# Side-chain swaps in a minibinder against a Nocardia WXG100 protein

The target was a WXG100 family type VII secretion target from Nocardia.

Target sequence: MSDILYDKPTMEALFDSLKTEGSKIQGEIEALGTAKDNFLAAMASQGAQDGFQTAHGAVNTELEDTLTKLDQLAAAVENALHRALETDKKIGDGFAAFG

Starting binder: HEKAKREAERARLEAELAELERELARLKREEARIEAELAEIARIAKATEPLGSPEIERSLISMEVARRVELAIVLEEQLKVIARIVEVEGRLAQ

Here is the predicted structure of the unmutated complex.
Amino acid sequence: MSDILYDKPTMEALFDSLKTEGSKIQGEIEALGTAKDNFLAAMASQGAQDGFQTAHGAVNTELEDTLTKLDQLAAAVENALHRALETDKKIGDGFAAFG
Amino acid sequence: HEKAKREAERARLEAELAELERELARLKREEARIEAELAEIARIAKATEPLGSPEIERSLISMEVARRVELAIVLEEQLKVIARIVEVEGRLAQ
Repeated sequence: MSDILYDKPTMEALFDSLKTEGSKIQGEIEALGTAKDNFLAAMASQGAQDGFQTAHGAVNTELEDTLTKLDQLAAAVENALHRALETDKKIGDGFAAFG
Repeated sequence: HEKAKREAERARLEAELAELERELARLKREEARIEAELAEIARIAKATEPLGSPEIERSLISMEVARRVELAIVLEEQLKVIARIVEVEGRLAQ
């Protein structure tokens, strides 16, 4: 989609945007977990919980896969920014001198 | 009567669920495309590492970050679709 510019302010703005999206994603994950727990508790009072858990195994697998990838993504973004800063030092900070 | 109305509503919910599952599958394909691009960037980075070119390294890191932003957007959309699937399945369990 986007070929992000290489200068330091652009990279830092992109990293800040990813941190903001990461925080929103964490909030959504918590909301989904809460909603799932409330739903399972309500179904238990109606005697349907075991049926729901069995019928929804594929959805639970998709949720766990997506959550795992979100955790990995957050770490990968931090690593990439760190590597970019180290590479700027190797170039003699030409990228950072314009930033 | 009431039974027929409940079966009609169930049929509508099952159709909505099928549509949501198709959308999730589409988003999973988009994720796989982005992950394949990231794997290609990683292969190039490994192959060019012996050259010791910080300019090449910097360019590859920028490409990686751009793809990871796209991936975050796709994963967020997946969570929204999953939340709707859970909601629809809960209504079907009533």

All structures and binding outcomes here were computed rather than measured.

1. The first round made L71->P and L79->G in binder helix 2, where L71 lay against target L73, and L79 against target I25, L63 and T66. This binder was predicted to stick worse than the starting design, which remained the incumbent. It could not be placed reliably. Proline and glycine probably cost both helix stability and packing, though their effects were not separated.

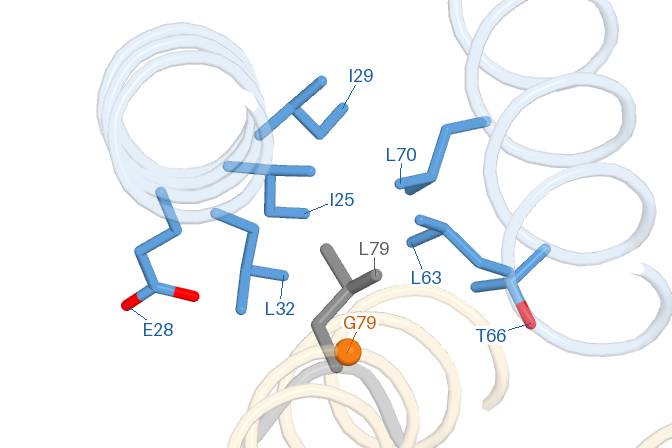
L79->G overlaid on the earlier pose near target I25, L63 and T66, with the old side chain gray, the new orange and the target's residues blue. Only one of the repeated predictions is pictured each time, with dashes for its possible hydrogen bonds; some don't hold up in repeat predictions, and the text doesn't count them.

2. E35->G in helix 1 came with I61->L and E76->L in helix 2. E35 had grazed target K69, I61 rested on target A80, R83 and A84, and E76 touched target I25 near the acidic E21 and E28. The predicted change in binding was a decrease. With no dependable pose, I could only suspect that glycine or the reshaped position 61 outweighed any relief of charge repulsion.

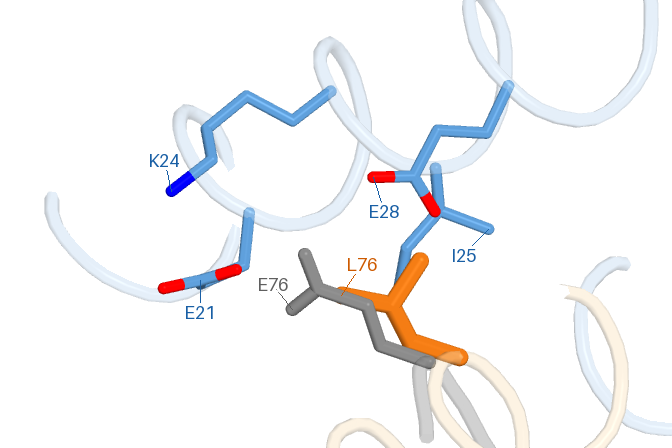
E76->L overlaid on the earlier pose, beside target E21, I25 and E28.

3. This round combined E57->N, R58->L and L75->K. E57 had engaged target T87 and K90, R58 held the target's Y6 backbone, D88, I91 and F95, and L75 lay across target T66, K69 and L70. The mutant was expected to bind far less avidly than the incumbent. Its placement was uncertain, but removing two salt bridges and putting lysine near target K69 could both have hurt.

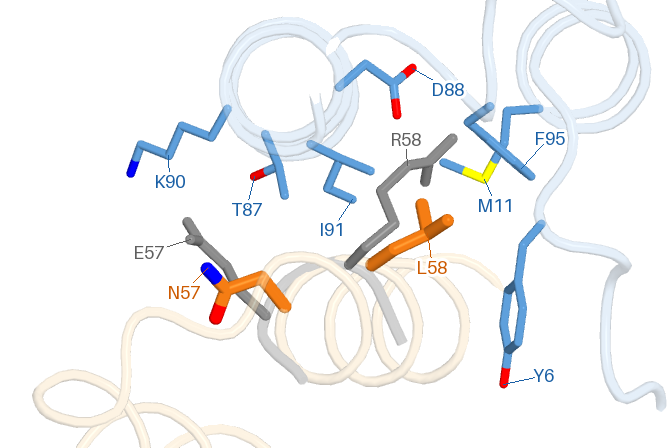
R58->L and E57->N overlaid on the earlier pose, near target Y6, T87, D88 and K90.

4. E64->F replaced a salt bridge partner of target R83, and G90->L a glycine that just reached target F39. The model said the pair greatly weakened the interface. No credible pose emerged, leaving lost charge pairing and added bulk as possible causes.

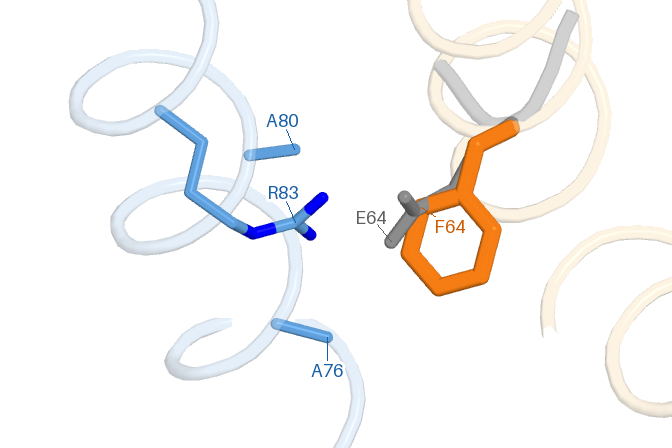
E64->F overlaid on the earlier pose, beside target A76, A80 and R83.

5. E64->H alone changed the same partner of target R83. Relative to the incumbent, it weakened the predicted association, again without a trustworthy pose. Neither histidine nor phenylalanine offers arginine a negative charge, so the salt bridge probably mattered.

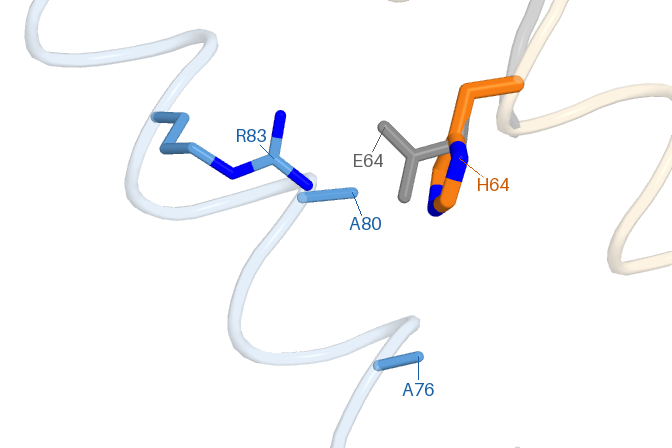
E64->H overlaid on the earlier pose, beside target A76, A80 and R83.

6. V65->L and E89->L lay far apart on helix 2, where V65 touched target L14 and E89 hydrogen-bonded to target H56. The binder bearing both was predicted to stick far better and became the incumbent. L65 reached target A80 and L81, and L89 settled on target A55. Extra nonpolar burial was the likely reason, though neither swap could claim the gain alone.

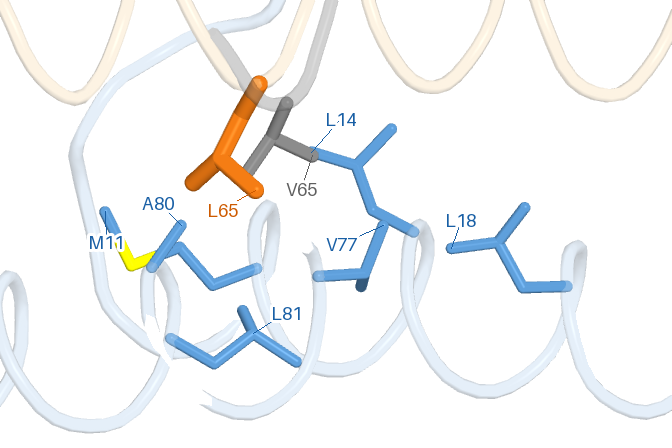
V65->L among target L14, A80 and L81.

7. A66->M changed a residue by then without stable target contact, and I82->V one resting on target E62 and L63. Computed binding decreased. M66 found no lasting partner, V82 kept only target L63, and the pose shifted, breaking helix 1's polar links to target T66 and K69. The smaller valine probably covered its patch poorly, although methionine may have contributed.

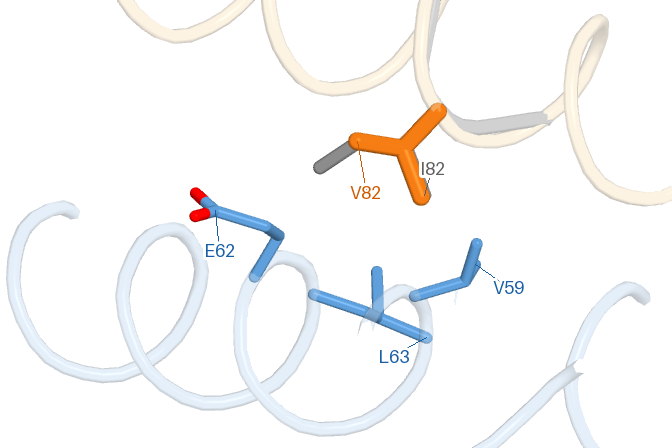
I82->V near target V59, E62 and L63, with the old binder overlaid on the new pose.

8. L79->G alone removed a side chain seated among target I25, T66, L67 and L70. The mutant was expected to bind less avidly than the incumbent. Glycine only skimmed target E28 and T66, presumably leaving a hydrophobic hollow unfilled and the helix more flexible.

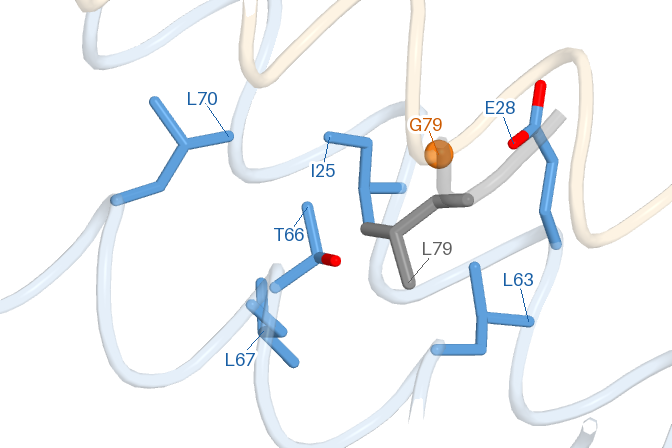
L79->G among target I25, T66, L67 and L70.

9. R58->N, R67->K and I82->F came together on helix 2. R58 had touched target Y6, A84 and T87 and paired with D88, R67 had no regular partner, and I82 met target E62 and L63. The model said the trio strengthened the interface, and all three were carried forward. N58 kept only target T87 and K67 stayed free, while F82 spread over target V59, E62, L63 and T66, making it the likeliest contributor.

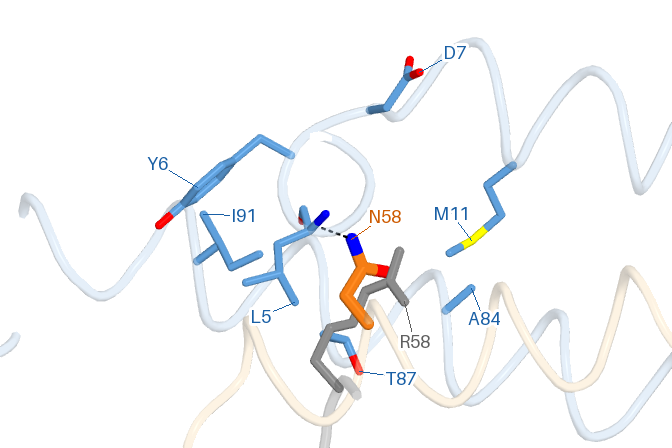
R58->N near target Y6, A84 and T87.

10. F82->I took the ring back off target V59, E62, L63 and T66. Relative to the incumbent, this weakened the modelled association. Isoleucine touched target L32, E62 and L63. The reversal isolated a benefit from F82, perhaps because isoleucine, branched close to the backbone, fitted this helical site less comfortably.

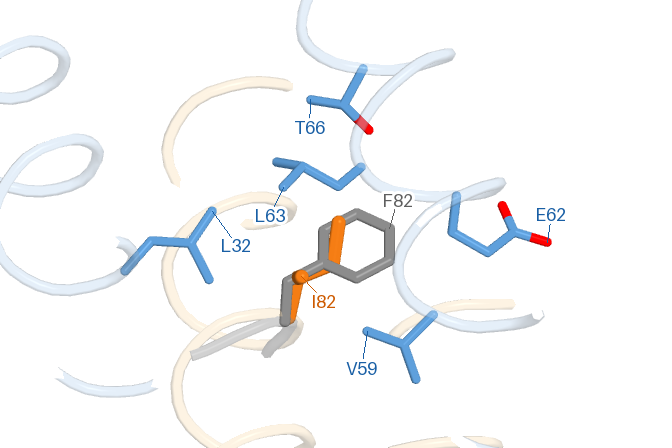
F82->I among target L32, V59, E62, L63 and T66.

11. V86->Y changed a residue one turn further along helix 2, against target A35, K36 and F39. The binder bearing it was predicted to stick better and became the incumbent. Tyrosine kept those neighbours, added target L32, H56 and V59, and hydrogen-bonded to that histidine. A long ring with a polar tip seemed well suited to spanning the groove between the target's helices.

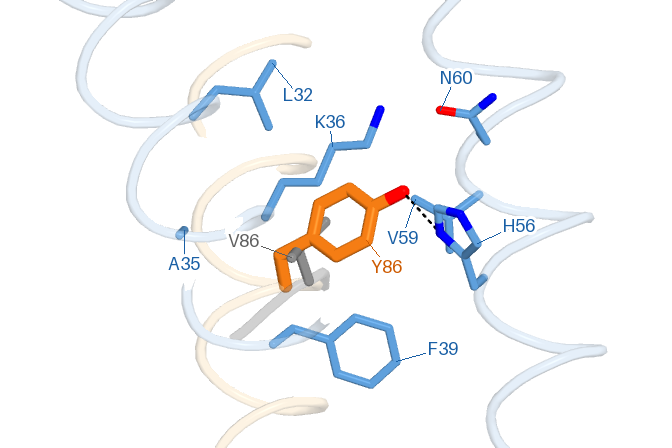
V86->Y among target L32, A35, K36, F39, H56 and V59.

12. F82->Y added a hydroxyl to the ring lying on target L32, V59, E62, L63 and T66. Predicted binding showed essentially no change, so F82 stayed. Tyrosine preserved the packing and hydrogen-bonded to target T66 and the E62 backbone, while binder K28 lost its bond to T66. The new bonds may merely have repaid that loss and the cost of desolvating the hydroxyl.

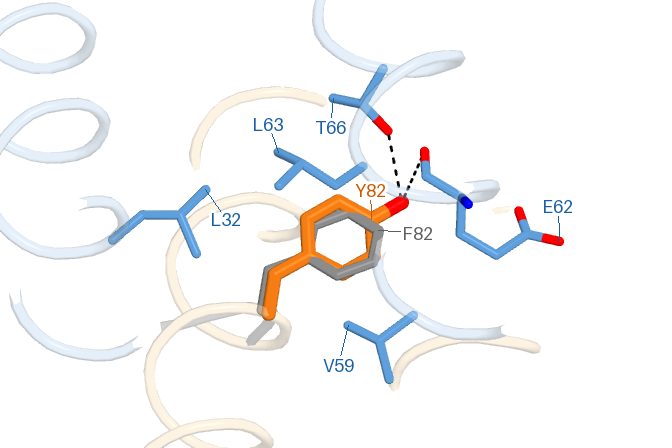
F82->Y among target L32, V59, E62, L63 and T66.

13. This round made N58->K, S59->V and L65->V. N58 had touched target T87, S59 target L5, and L65 target M11, L14, F15 and A80. The mutant was expected to bind much as the incumbent did and was set aside. K58 paired with target D88 and touched I91, V59 brushed target L5, and V65 kept target L14 and F15. Either the salt bridge offset lost packing, or leucine at 65 mattered little.

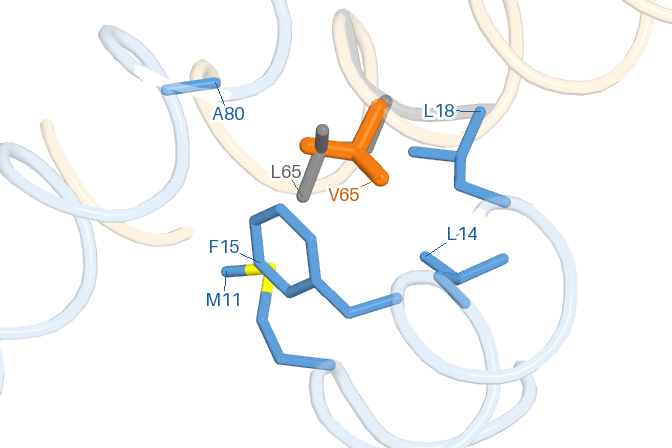
L65->V among target M11, L14, F15 and A80.

14. E55->P changed a residue early in helix 2 that grazed target L5 and I91, and L75->G one lying on target K69 and L70. The model said the interface remained about as strong, and the incumbent stood. P55 brushed target L5, and G75 scarcely reached target T66 and L70. The contacts did not explain why losing this leucine cost so little.

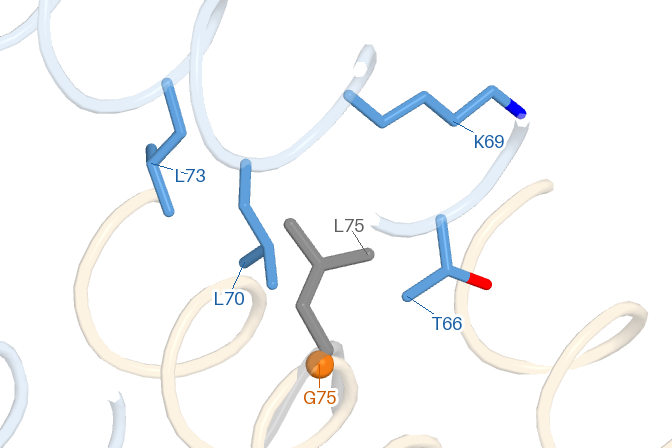
L75->G near target T66, K69 and L70.

15. E35->Q neutralised a helix 1 partner of target K69, and S59->F enlarged a residue resting on target L5. Relative to the incumbent, the pair hardly altered the predicted association and was not kept. Both new residues made only glancing contact, while binder E31 gained packing against target K69. The E35 salt bridge was probably dispensable with another glutamate nearby.

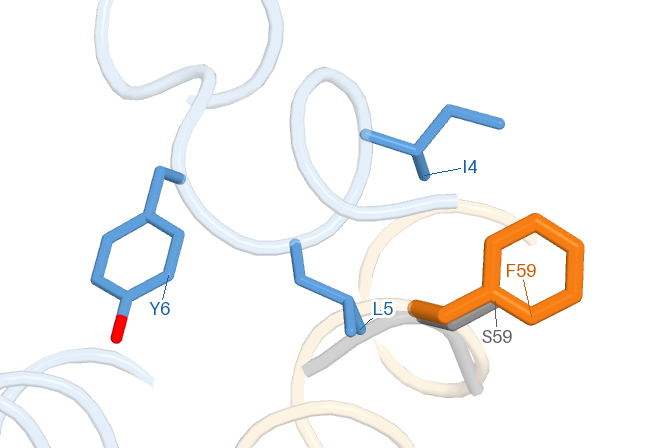
S59->F beside target I4, L5 and Y6.

16. E2->K in helix 1 accompanied Q78->E and F82->L. E2 had no persistent contact, Q78 hydrogen-bonded to target T66, and F82 covered target L32, V59, E62, L63 and T66. This binder was predicted to stick about as well as the incumbent, which stayed. K2 remained free, E78 kept the hydrogen bond, and L82 touched target L32, E62 and L63, just as isoleucine had. Those contacts could not explain the different outcomes; leucine's more distant branch point or the accompanying swaps might have helped.

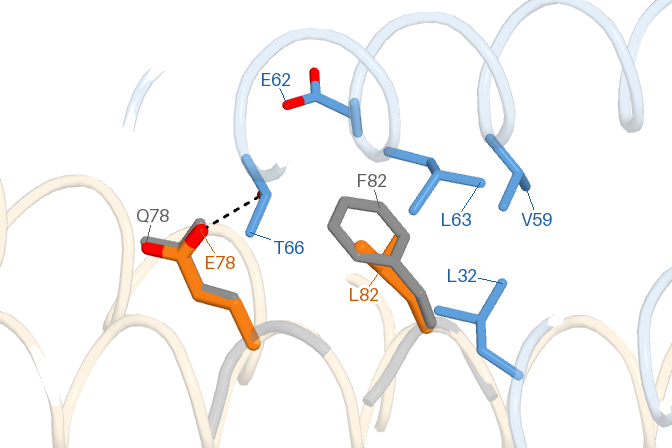
F82->L and Q78->E near target L32, E62, L63 and T66.

17. R10->K and E31->Q both sat in helix 1. R10 had grazed target F52, and E31 paired with target K69 close to the acidic D65. Computed binding showed no real change, and neither was adopted. K10 held no steady contact and Q31 only brushed target K69, so lost attraction and relieved repulsion may have cancelled.

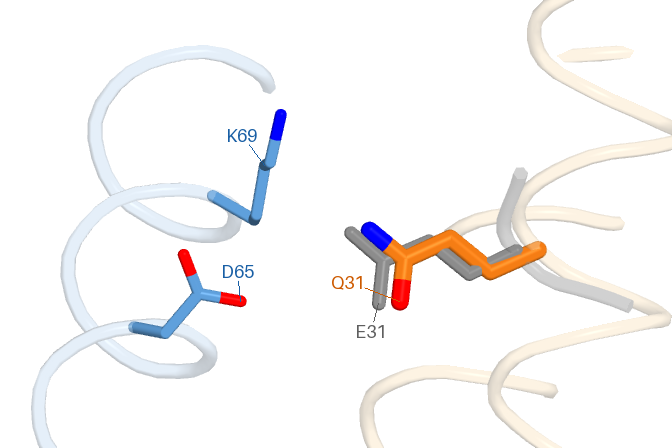
E31->Q beside target D65 and K69.

18. K80->H replaced a helix 2 lysine leaning on target E28. The mutant was expected to bind about as avidly as the incumbent, which was retained. Histidine scarcely reached that glutamate, suggesting that the contact had contributed little.

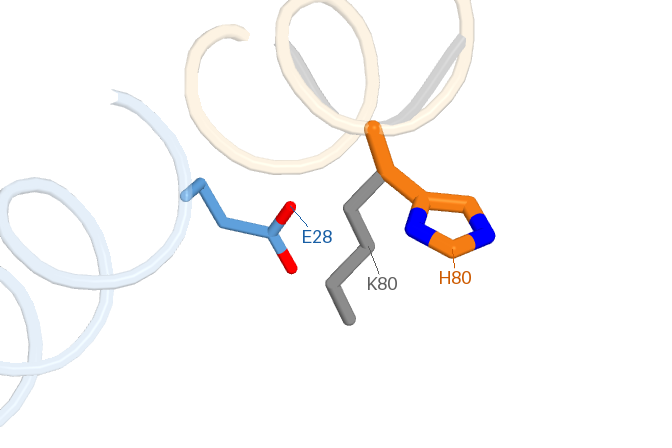
K80->H beside target E28.

The best design was that of round 11, carrying R58->N, V65->L, R67->K, I82->F, V86->Y and E89->L. It was predicted to bind far better than the start, with a confidently modelled interface.

Final binder: HEKAKREAERARLEAELAELERELARLKREEARIEAELAEIARIAKATEPLGSPEIENSLISMELAKRVELAIVLEEQLKVFARIYEVLGRLAQ

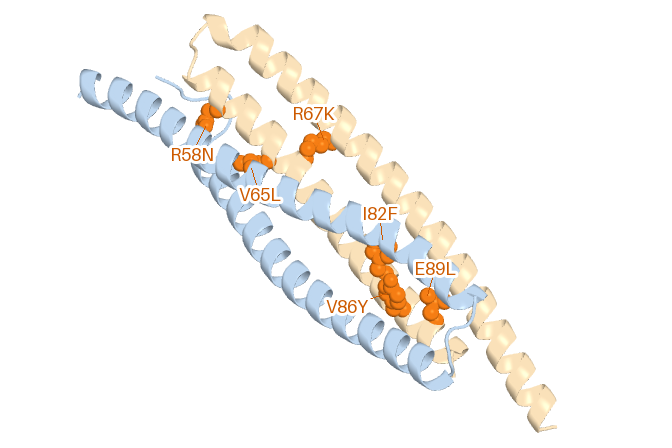
The final complex, with the target pale blue, the binder pale orange and side chains that differ from the start as orange spheres.

The predictions favored a long helix laying nonpolar side chains along the target's helices. The clearest preferences were leucine at binder position 79, an aromatic ring at 82 over target L32, V59 and L63, and tyrosine at 86 reaching target H56. Leucine at 82 was tolerated alongside other swaps. Leucines at 65 and 89 were favored as a pair, finally facing the patches around target F15 and F52, respectively.

Among polar positions, the best-supported preference was glutamate at binder 64, opposite target R83, whereas either helix 1 salt bridge to target K69 appeared expendable. The predictions argued against glycine at 79, isoleucine and probably valine at 82, and loss of the negative charge at 64. Changing 57, 58 and 75 together was strongly disfavored in the combination tried, although other substitutions at 58 and 75 were tolerated.